Designing a nanobody against a Nostocaceae calcium-binding protein

A lysine stands among leucine and isoleucine side chains on the strands of this target, a positive charge in an otherwise rather greasy patch. The target is a calcium-binding protein from Nostocaceae, possibly a single domain of it, and the binder is a nanobody.

Target sequence: MGDDTLNGGAGDDTLSVSAYSNSLVDGGTGNDDLSVYSGYTQVGIVTTLDSTTTNGTITSGNYQISFQNIERLEITGTFNSDSLLGGNGNDSLNGYGGGDTIKGGAGDDTLSVEFSEYSNDNLLIGGDGNDVLTGDSINSISVDTFAYNNYTEGVDTINKFDSSQDLIQVSANGFGGGLIAGSLSQSQFVLGTAATTSDQRFVYDNTTGALYFDLDGSGSGFTQRQLATITGGVSLSASNFTIV

Starting nanobody: QVQLVESGGGLVQAGGSLRLSCAVSGRSVHSLDTGWFRQAPGKEREFVAGIDLFGEKTYVADSAKGRFTISRDNAKNSVYLQMDSLKPEDTALYYCAATRLYSEDILYSEEDYDYWGQGTQVTVSS

Modelled complex:
């Protein structure tokens, strides 16, 4: 738990640092993992990445980790509001408590806010790839929002979705199909395995948890695309969607 | 409740610089999309600059491009507008705005923002 200078060199390395440090990390060549642990009650963590997604910073208050040549991130957040940003690797991002914002990026990511808290909402953005997104405890009063920019982002697994308060957010511009910002119309949602009207856009199979988007509904011009599997036997309805 | 308080306005000579600050309370600044708008006398409020909640994207309106820079400081929970090479046409009431709405694109419309400050006056004399 001190200020470190870590250099992985050649080969696939795993490097570990505390969020409460002014550490310098260079993964070197190969596929390198950076594990960042935080711990008891600190100022929230904020990540940054450059355009290559292999270089960036992780800051907590006055502490800053600077890293380069890191292909995979494993970040354990704080009990405060964290902003966690993954790159192109298969990242593991756990926000813990607080109201967290987490974006997985590309790759098959694991995003979690699995910790009960009051009055703090969370935002989980899987990004491209087949991601595992886990909400907080079902006894929480927080709203977890699972956001999608388009229907081509792979097929996610959503765990611990609370149908009484949690939201699936979709982009009107990215999805198309006549979606309009605001609430999803009841006529645009259907329980079943496929759309039965030309107005339906989201199809939820409540026996499997599969959630689909269908650009033309019952039309024959588009093959529906699975967005996610929502686990746990969740009852989903149009009221669980917000269009942006 | 999210509150935004602007400061740093004032009177400045053309060609000068000002830095506007927006202190955010009630929520962490890194959980918000934030932006700056301005309203000149007799004109509609217009977008000046924006930064997304992840800090990945920034945009400055064409009228201020190359002269203004938006930034934020997570430790101070604040958003800044650095204004250089000021011109008389930059005279306006400047507002900080924020929203919890996530978008891949920078939010340009005032309708996209839920929280607003009261504004700080910038006056540029020739």
């Amino acid at each position: 738990m001190g200020d470190d200078t870590l250099n992985g060199g050649a080969g696939d390395d795993t490097l570990s640092v505390s969020a409460y440090s002014n550490s310098l990390v260079d993964g070197g060549t190969g596929n390198d993992d950076l594990s960042v642990y935080s711990g008891y009650t600190q100022v929230g963590i904020v990540t940054t990445l450059d355009s290559t997604t292999t270089n960036g910073t992780i800051t907590s208050g006055n502490y800053q980790i600077s890293f380069q040549n890191i292909e995979r991130l494993e970040i354990t957040g704080t009990f405060n509001s964290d902003s966690l940003l993954g790159g192109n690797g298969n990242d593991s991002l756990n926000g813990y408590g607080g109201g967290d914002t987490i974006k997985g990026g590309a790759g098959d990511d694991t995003l979690s806010v699995e910790f009960s808290e009051y009055s703090n909402d969370n935002l989980l953005i899987g990004g491209d790839g087949n991601d595992v997104l886990t909400g907080d405890s079902i006894n929480s009063i927080s709203v977890d929002t699972f956001a999608y920019n388009n229907y081509t982002e792979g097929v996610d697994t959503i765990n611990k979705f609370d149908s009484s308060q949690d939201l699936i957010q979709v982009s009107a511009n990215g999805f198309g199909g006549g979606l309009i910002a605001g609430s999803l119309s009841q006529s645009q949602f259907v329980l079943g395995t496929a759309a039965t009207t030309s107005d339906q856009r989201f199809v939820y199979d409540n026996t499997t948890g599969a959630l689909y988007f269908d650009l033309d509904g019952s039309g024959s011009g588009f093959t529906q695309r699975q967005l996610a599997t929502i686990t746990g036997g969740v009852s989903l309805s149009a009221s669980n969607f917000t269009i942006v | 409740q999210v509150q935004l308080v602007e400061s740093g306005g004032g009177l400045v000579q053309a060609g000068g610089s000002l830095r506007l600050s927006c202190a955010v309370s009630g929520r962490s600044v890194h959980s918000l999309d934030t932006g700056w708008f301005r309203q000149a006398p007799g004109k509609e409020r217009e977008f000046v600059a924006g930064i997304d909640l992840f800090g990945e994207k920034t945009y400055v309106a064409d009228s201020a491009k190359g002269r203004f820079t938006i930034s934020r400081d997570n430790a101070k929970n604040s958003v800044y507008l650095q204004m250089d090479s000021l011109k008389p046409e930059d005279t306006a009431l400047y507002y900080c705005a924020a929203t919890r709405l996530y978008s891949e694109d920078i939010l340009y419309s005032e309708e996209d923002y839920d929280y607003w400050g009261q504004g700080t006056q910038v006056t540029v004399s020739s």

Everything said here about structure and binding comes from computed predictions, with nothing measured. Residues are numbered sequentially along each chain, without an antibody numbering scheme.

That lysine is the target's K103. At the start it forms salt bridges with the binder's E56 and E104, while the nanobody's three binding loops, CDR1, CDR2 and CDR3, spread across the surrounding surface. Each step makes one or more replacements in the template, the best design so far, and is judged against it.

1. Does Y102→I in CDR3 compromise predicted binding relative to the template? Yes, it does. The binder's Y102 rests on the target's L123 and I125, hydrogen-bonds to N149, and reaches Q169 through a backbone hydrogen bond. With isoleucine, no reliable binding arrangement emerges. Isoleucine is hydrophobic but shorter, with neither ring nor hydroxyl, so this spot may need the reach and flat face of tyrosine. Y102 stays.

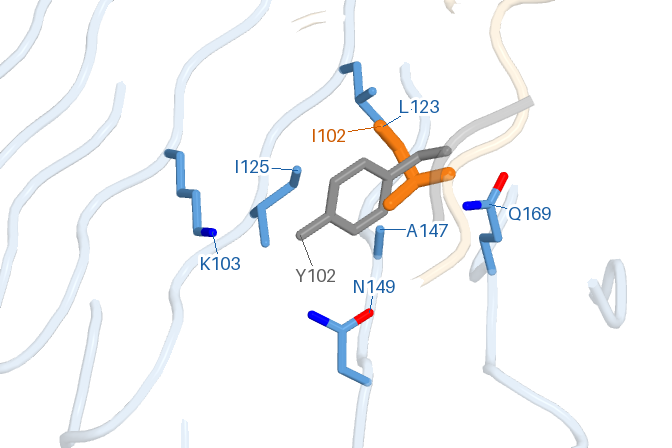
Y102→I beside the target's L123, I125, N149 and Q169, with the old side chain in gray, the new one in orange and target residues in blue. Throughout, dashed lines are the polar contacts of just the one model drawn; some don't hold up in repeat predictions, and the text doesn't count them.

2. Weaker or stronger: the binder with S28→T in CDR1 and L53→N in CDR2? Weaker, by prediction. In the template, S28 only grazes the target's S81, and L53 lies against the target's T101. The variant cannot be placed with confidence. Losing the leucine's nonpolar contact is a possible cause, but the replacements arrive together and their effects cannot be separated. The template is unchanged.

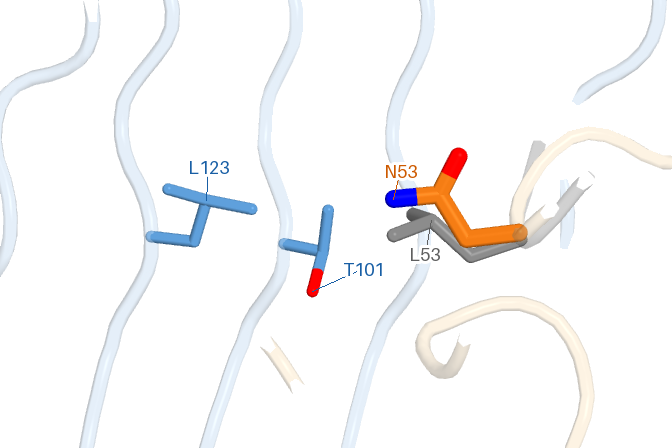
L53→N near the target's T101 and L123.

3. Suppose F54→Q were introduced into CDR2. What would happen to binding? It is predicted to weaken. The binder's F54 covers the target's T101, K103 and I125, and the glutamine variant finds no dependable position. An aromatic ring suits the carbon-rich parts of those side chains, including the lysine's long stem, which a flexible amide probably covers poorly. F54 is retained.

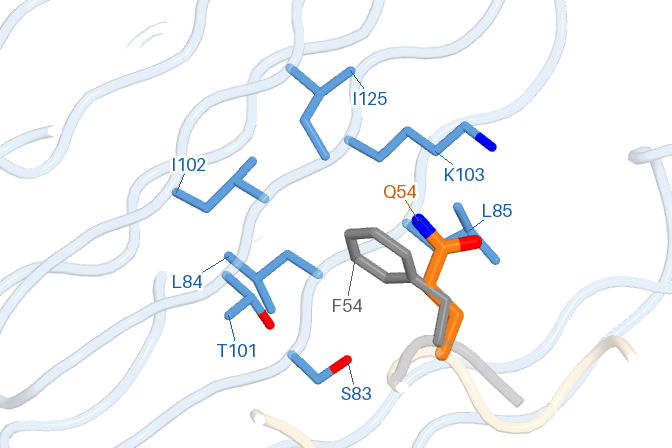
F54→Q laid onto the earlier design's pose, with the target's L85, T101, K103 and I125.

4. If the template acquires S28→T and S31→G, both in CDR1, which way does binding move? Upward, in the model. Where S28 brushed the target's S81, T28 packs against it and makes hydrogen bonds involving the side chains and backbones of both. S31 hardly met the target's T101, whereas G31 bonds to it through the backbone. The whole binder shifts, and its R27 now lies on the target's G99 and hydrogen-bonds to T101 and the backbone of D100. In exchange, the binder's H30 loses its bond to the S81 backbone, L53 loosens from T101, and F54 leaves I125. Threonine's methyl group and glycine's flexibility may together seat CDR1 more closely, though this step cannot divide the credit. Both enter the template.

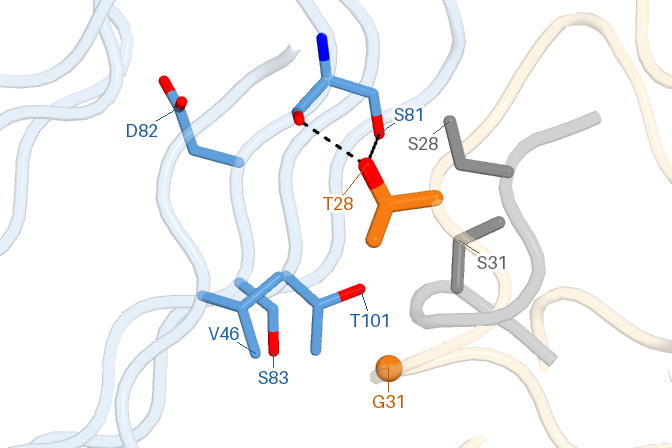
S28→T and S31→G with the target's S81, S83 and T101.

5. Do R27→Y and T28→L in CDR1 compromise binding? Yes, the predicted loss is large. The binder's R27 hydrogen-bonds to the target's T101 and the backbones of D100 and D121, while T28 holds S81. The variant has no trustworthy pose. Tyrosine cannot reproduce arginine's fan of hydrogen-bond donors, and leucine lacks threonine's hydroxyl, so either could undo this polar attachment. Neither is kept.

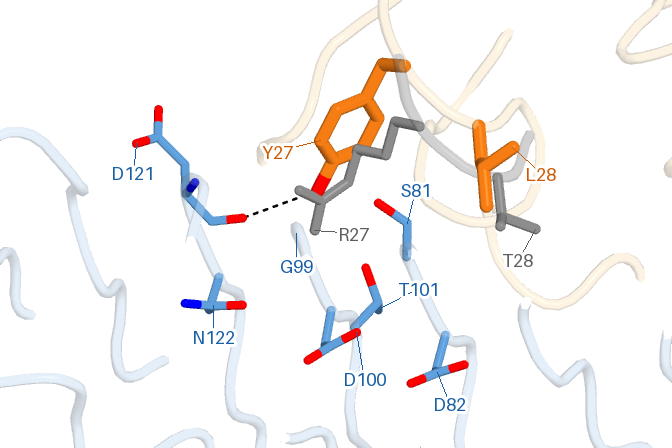
R27→Y and T28→L facing the target's S81, G99, D100, T101 and D121.

6. Weaker or stronger: the binder with R27→K in CDR1 and Y102→L in CDR3? Much weaker, as computed, with no convincing placement on the target. Lysine preserves the charge of R27 but lacks the broad guanidinium group that can bridge the target's D100, T101 and D121. Leucine removes the ring that spans the target's L123, I125, A147 and N149. Step 1 suggests that losing the tyrosine is harmful in itself, so the cost of lysine remains uncertain. The template stands.

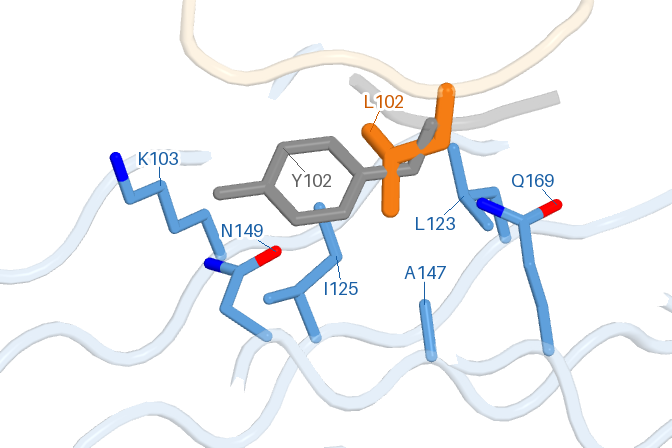
Y102→L among the target's L123, I125, A147, N149 and Q169.

7. Suppose L53→N alone were introduced into CDR2. What would happen to binding? It is expected to improve. In this template, L53 only skims the target's T101 and L123. N53 skims just L123, and the neighboring binder residue F54 regains its packing on the target's I125. A smaller polar side chain may let the ring settle while sparing a leucine that was poorly buried. The same replacement was part of a losing pair in step 2, when L53 still packed on T101, so its value seems to depend on the pose. N53 joins the template.

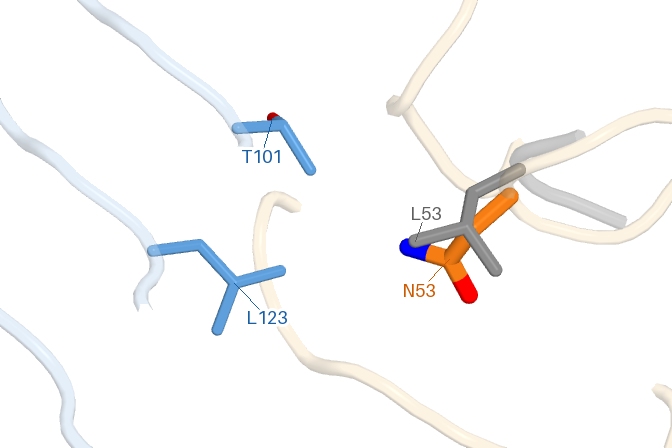
L53→N, made on its own, near the target's T101 and L123.

8. If the template acquires G26→K and H30→L in CDR1, which way does binding move? Sharply downward, the model predicts. The binder's G26 has only a glancing contact with the target's S81, but H30 packs on V46 and S83 and hydrogen-bonds to S83 through both side chain and backbone. The variant settles into no credible arrangement. Leucine cannot make the histidine's side-chain bond, and lysine could restrict a loop that relies on glycine's freedom. Either might be responsible, and both are dropped.

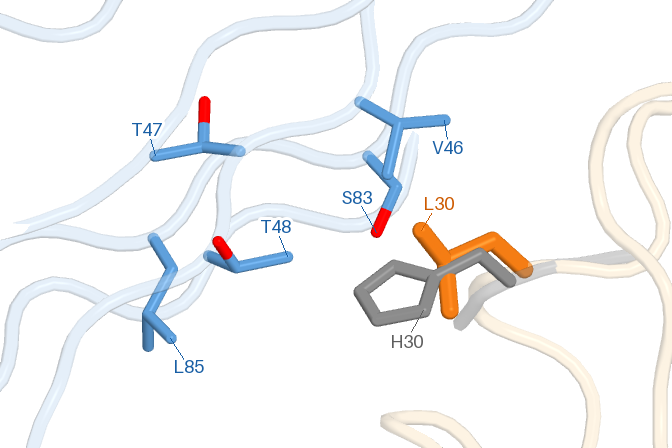
H30→L next to the target's V46, S83 and L85.

9. Do R27→Y in CDR1 and L101→T in CDR3 compromise binding? Yes, severely, according to the prediction. Besides making its hydrogen bonds, the binder's R27 now lies against the target's S81 and G99, and L101 packs on the target's Q169 and V244. The variant's position is unresolved. It gives up the arginine's donors and trades leucine for something shorter and more polar, plausibly loosening both loops, though the share of each is unknown. The template keeps R27 and L101.

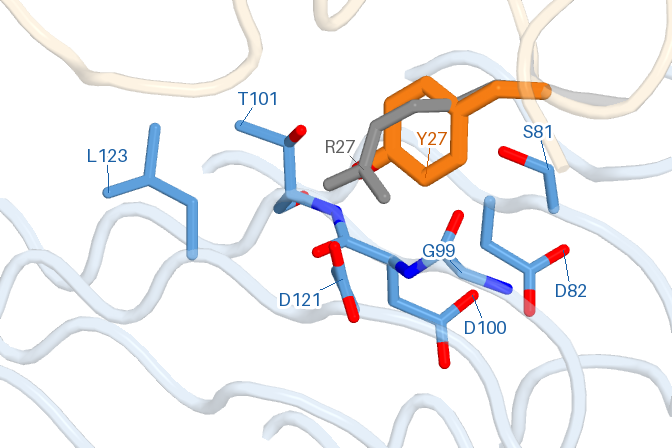
R27→Y laid onto the earlier design's pose, with the target's S81, G99, D100, T101 and D121.

10. Weaker or stronger: the binder with R27→Q in CDR1 and L107→Q in CDR3? Far weaker in the prediction, which yields no secure pose. Glutamine can donate hydrogen bonds, but it is neutral and shorter than arginine, and may fail to reach the target's D100 and D121 backbones. The binder's L107 makes only slight contact with the target's V244, which makes position 27 the likelier cause, although L107 could also help shape its own loop. Neither replacement is adopted.

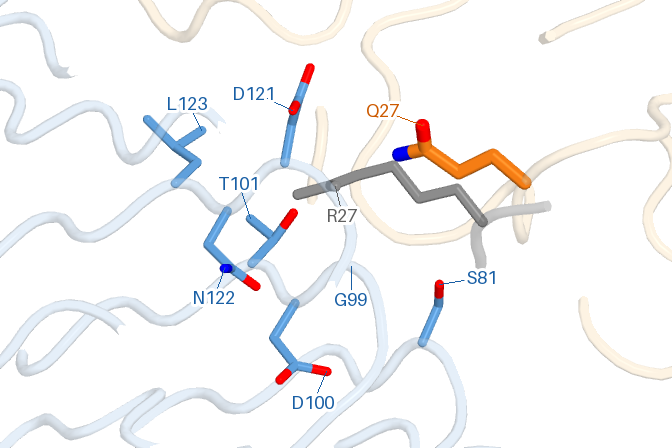
R27→Q facing the target's G99, D100, T101 and D121.

11. Suppose L101→A were introduced into CDR3. What would happen to binding? The model expects it to weaken greatly. The binder's leucine reaches the target's Q169 and V244, whereas the alanine variant cannot be docked reliably. This replacement comes alone, so the loss belongs to position 101. A methyl group is probably too small to fill the space against the valine. L101 remains.

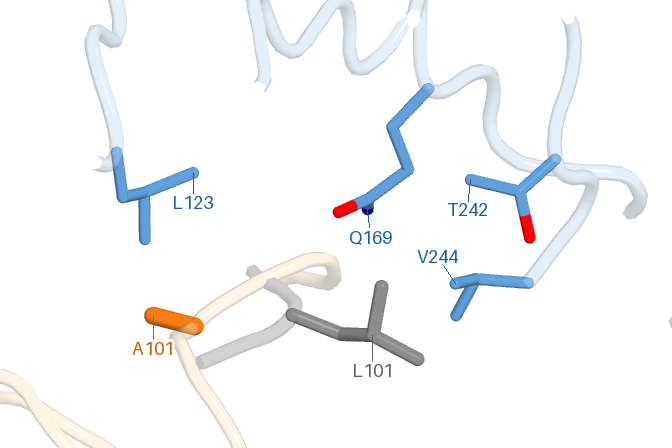
L101→A laid onto the earlier design's pose, with the target's L123, Q169, T242 and V244.

12. If the template acquires T28→S in CDR1, which way does binding move? Downward, by prediction. S28 keeps a backbone hydrogen bond to the target's S81 but loses the packing and the side-chain bonds that T28 makes there. Both residues carry a hydroxyl, so threonine's methyl group probably supplies the packing and helps aim that hydroxyl. This reversal shows that T28 contributes in its own right in the current template, and it stays.

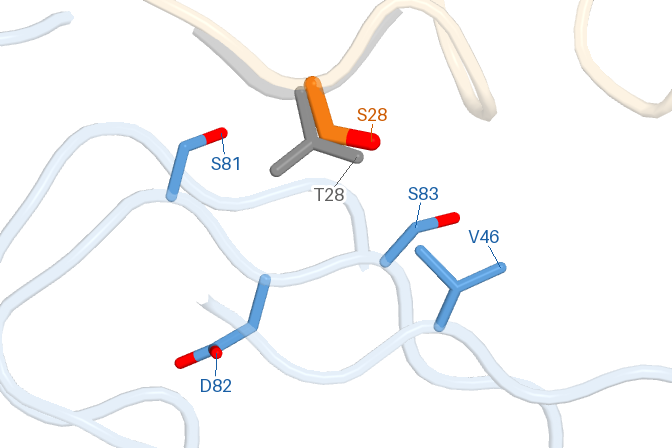
T28→S beside the target's S81, D82 and S83.

13. Does L101→P in CDR3 compromise binding? Yes, the computed drop is steep. The leucine's packing on the target's Q169 and V244 gives way to a complex with no well-defined arrangement. Proline is nonpolar, but its side chain curls back onto the backbone and may also distort the loop. Like alanine and threonine, it lacks leucine's reach, a shortcoming that fits all the variants at this position. The template is unaltered.

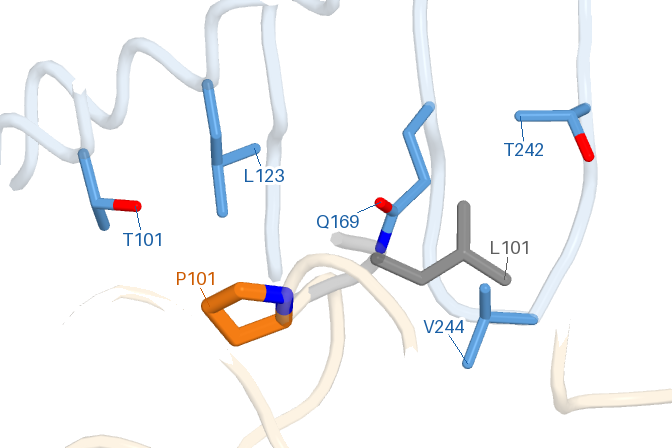
L101→P laid onto the earlier design's pose, with the target's L123, Q169, T242 and V244.

14. Weaker or stronger: the binder with R27→N in CDR1 and F54→W in CDR2? Predicted to be much weaker, with no clear seat on the target. Asparagine is probably too short to make the bonds from R27 to the target's D100, T101 and D121. F54 fits among the target's L85, T101, K103 and I125, where tryptophan might be too bulky. Every variant lacking R27 has fared badly, however, so this one says little about tryptophan itself. Both are discarded.

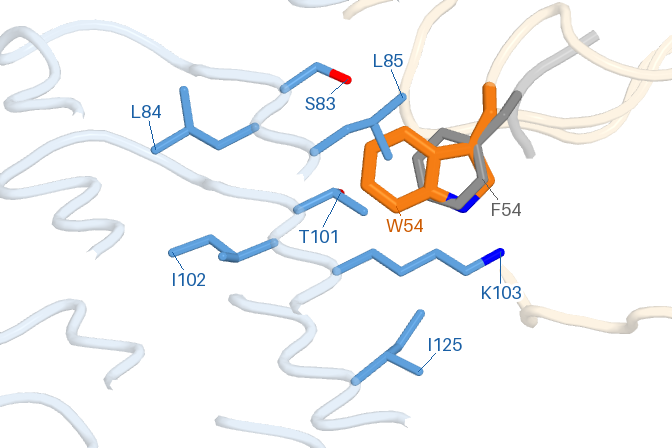
F54→W among the target's L85, T101, K103 and I125.

15. Suppose D33→Y by CDR1 and R100→K in CDR3 were introduced. What would happen to binding? It is predicted to improve. K100 packs on the target's D121 and forms a salt bridge with it, just as R100 does, and neither D33 nor Y33 touches the target consistently. The contacts therefore do not explain the gain. Tyrosine might support the binder's loops from within, or lysine might fit more easily, but neither is tested alone. Both pass into the template.

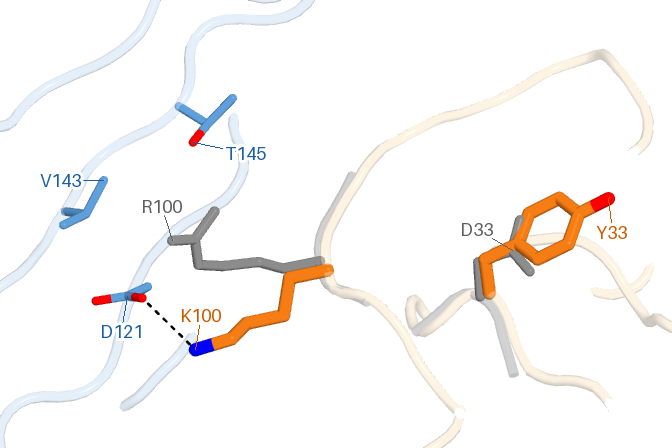
R100→K and D33→Y with the target's D121, V143 and T145.

16. If the template acquires K100→W in CDR3, which way does binding move? Downward, as modelled. W100 still lies against the target's D121 and adds packing on L123 and T145, but it cannot form the salt bridge. The wider contact apparently does not repay the lost charge pairing, which both arginine and lysine provide. K100 is kept.

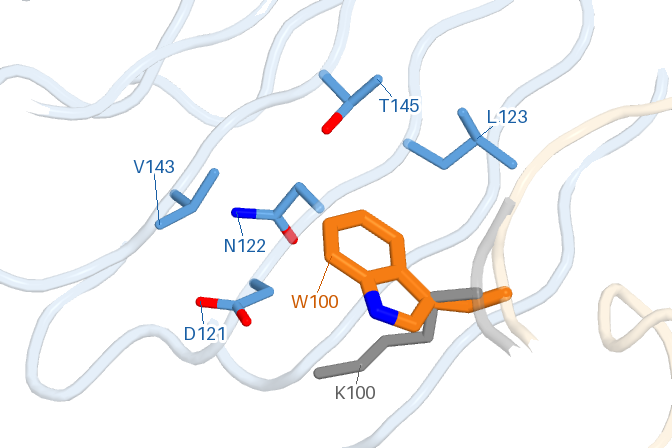
K100→W with the target's D121, L123 and T145.

The best design overall is the template from step 15, carrying S28→T, S31→G, D33→Y, L53→N and R100→K. It is predicted to bind far better than the starting nanobody, although confidence in its modelled interface is only moderate.

Final nanobody: QVQLVESGGGLVQAGGSLRLSCAVSGRTVHGLYTGWFRQAPGKEREFVAGIDNFGEKTYVADSAKGRFTISRDNAKNSVYLQMDSLKPEDTALYYCAATKLYSEDILYSEEDYDYWGQGTQVTVSS

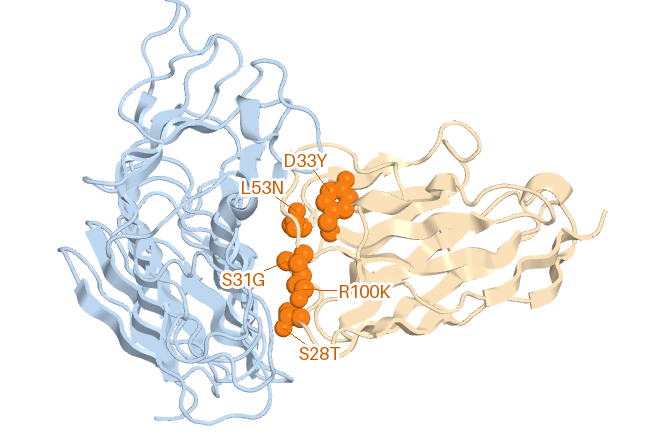
The final complex, with the target in pale blue, the binder in pale orange and the side chains that differ from the start as orange spheres.

Against this target, the predictions favor a polar CDR1 with hydrophobic support from the other loops. Binder position 28 needs threonine against the target's S81. Arginine at 27 bonds to the target's T101 and the backbones of D100 and D121, and histidine at 30 joins S83 while packing on V46 and L85. Both look worth preserving, though each was only ever replaced alongside another residue. Glycine at 31 and tyrosine at 33 belong to favored pairs, with their separate worth unknown.

In CDR2, the predictions favor phenylalanine at 54 over the target's L85, T101, K103 and I125, with asparagine beside it at 53 once CDR1 has shifted. In CDR3, they favor a positive charge at 100 for the target's D121, leucine at 101 for Q169 and V244, and tyrosine at 102 across L123, I125 and A147. The binder's E104 and D105, never varied, add hydrogen bonds to the target's N149 and N173. The changes to avoid are shortening the side chain at 101, giving up the rings at 54 and 102, disturbing the hydrogen-bonding residues of CDR1, and trading the salt bridge at 100 for bulk.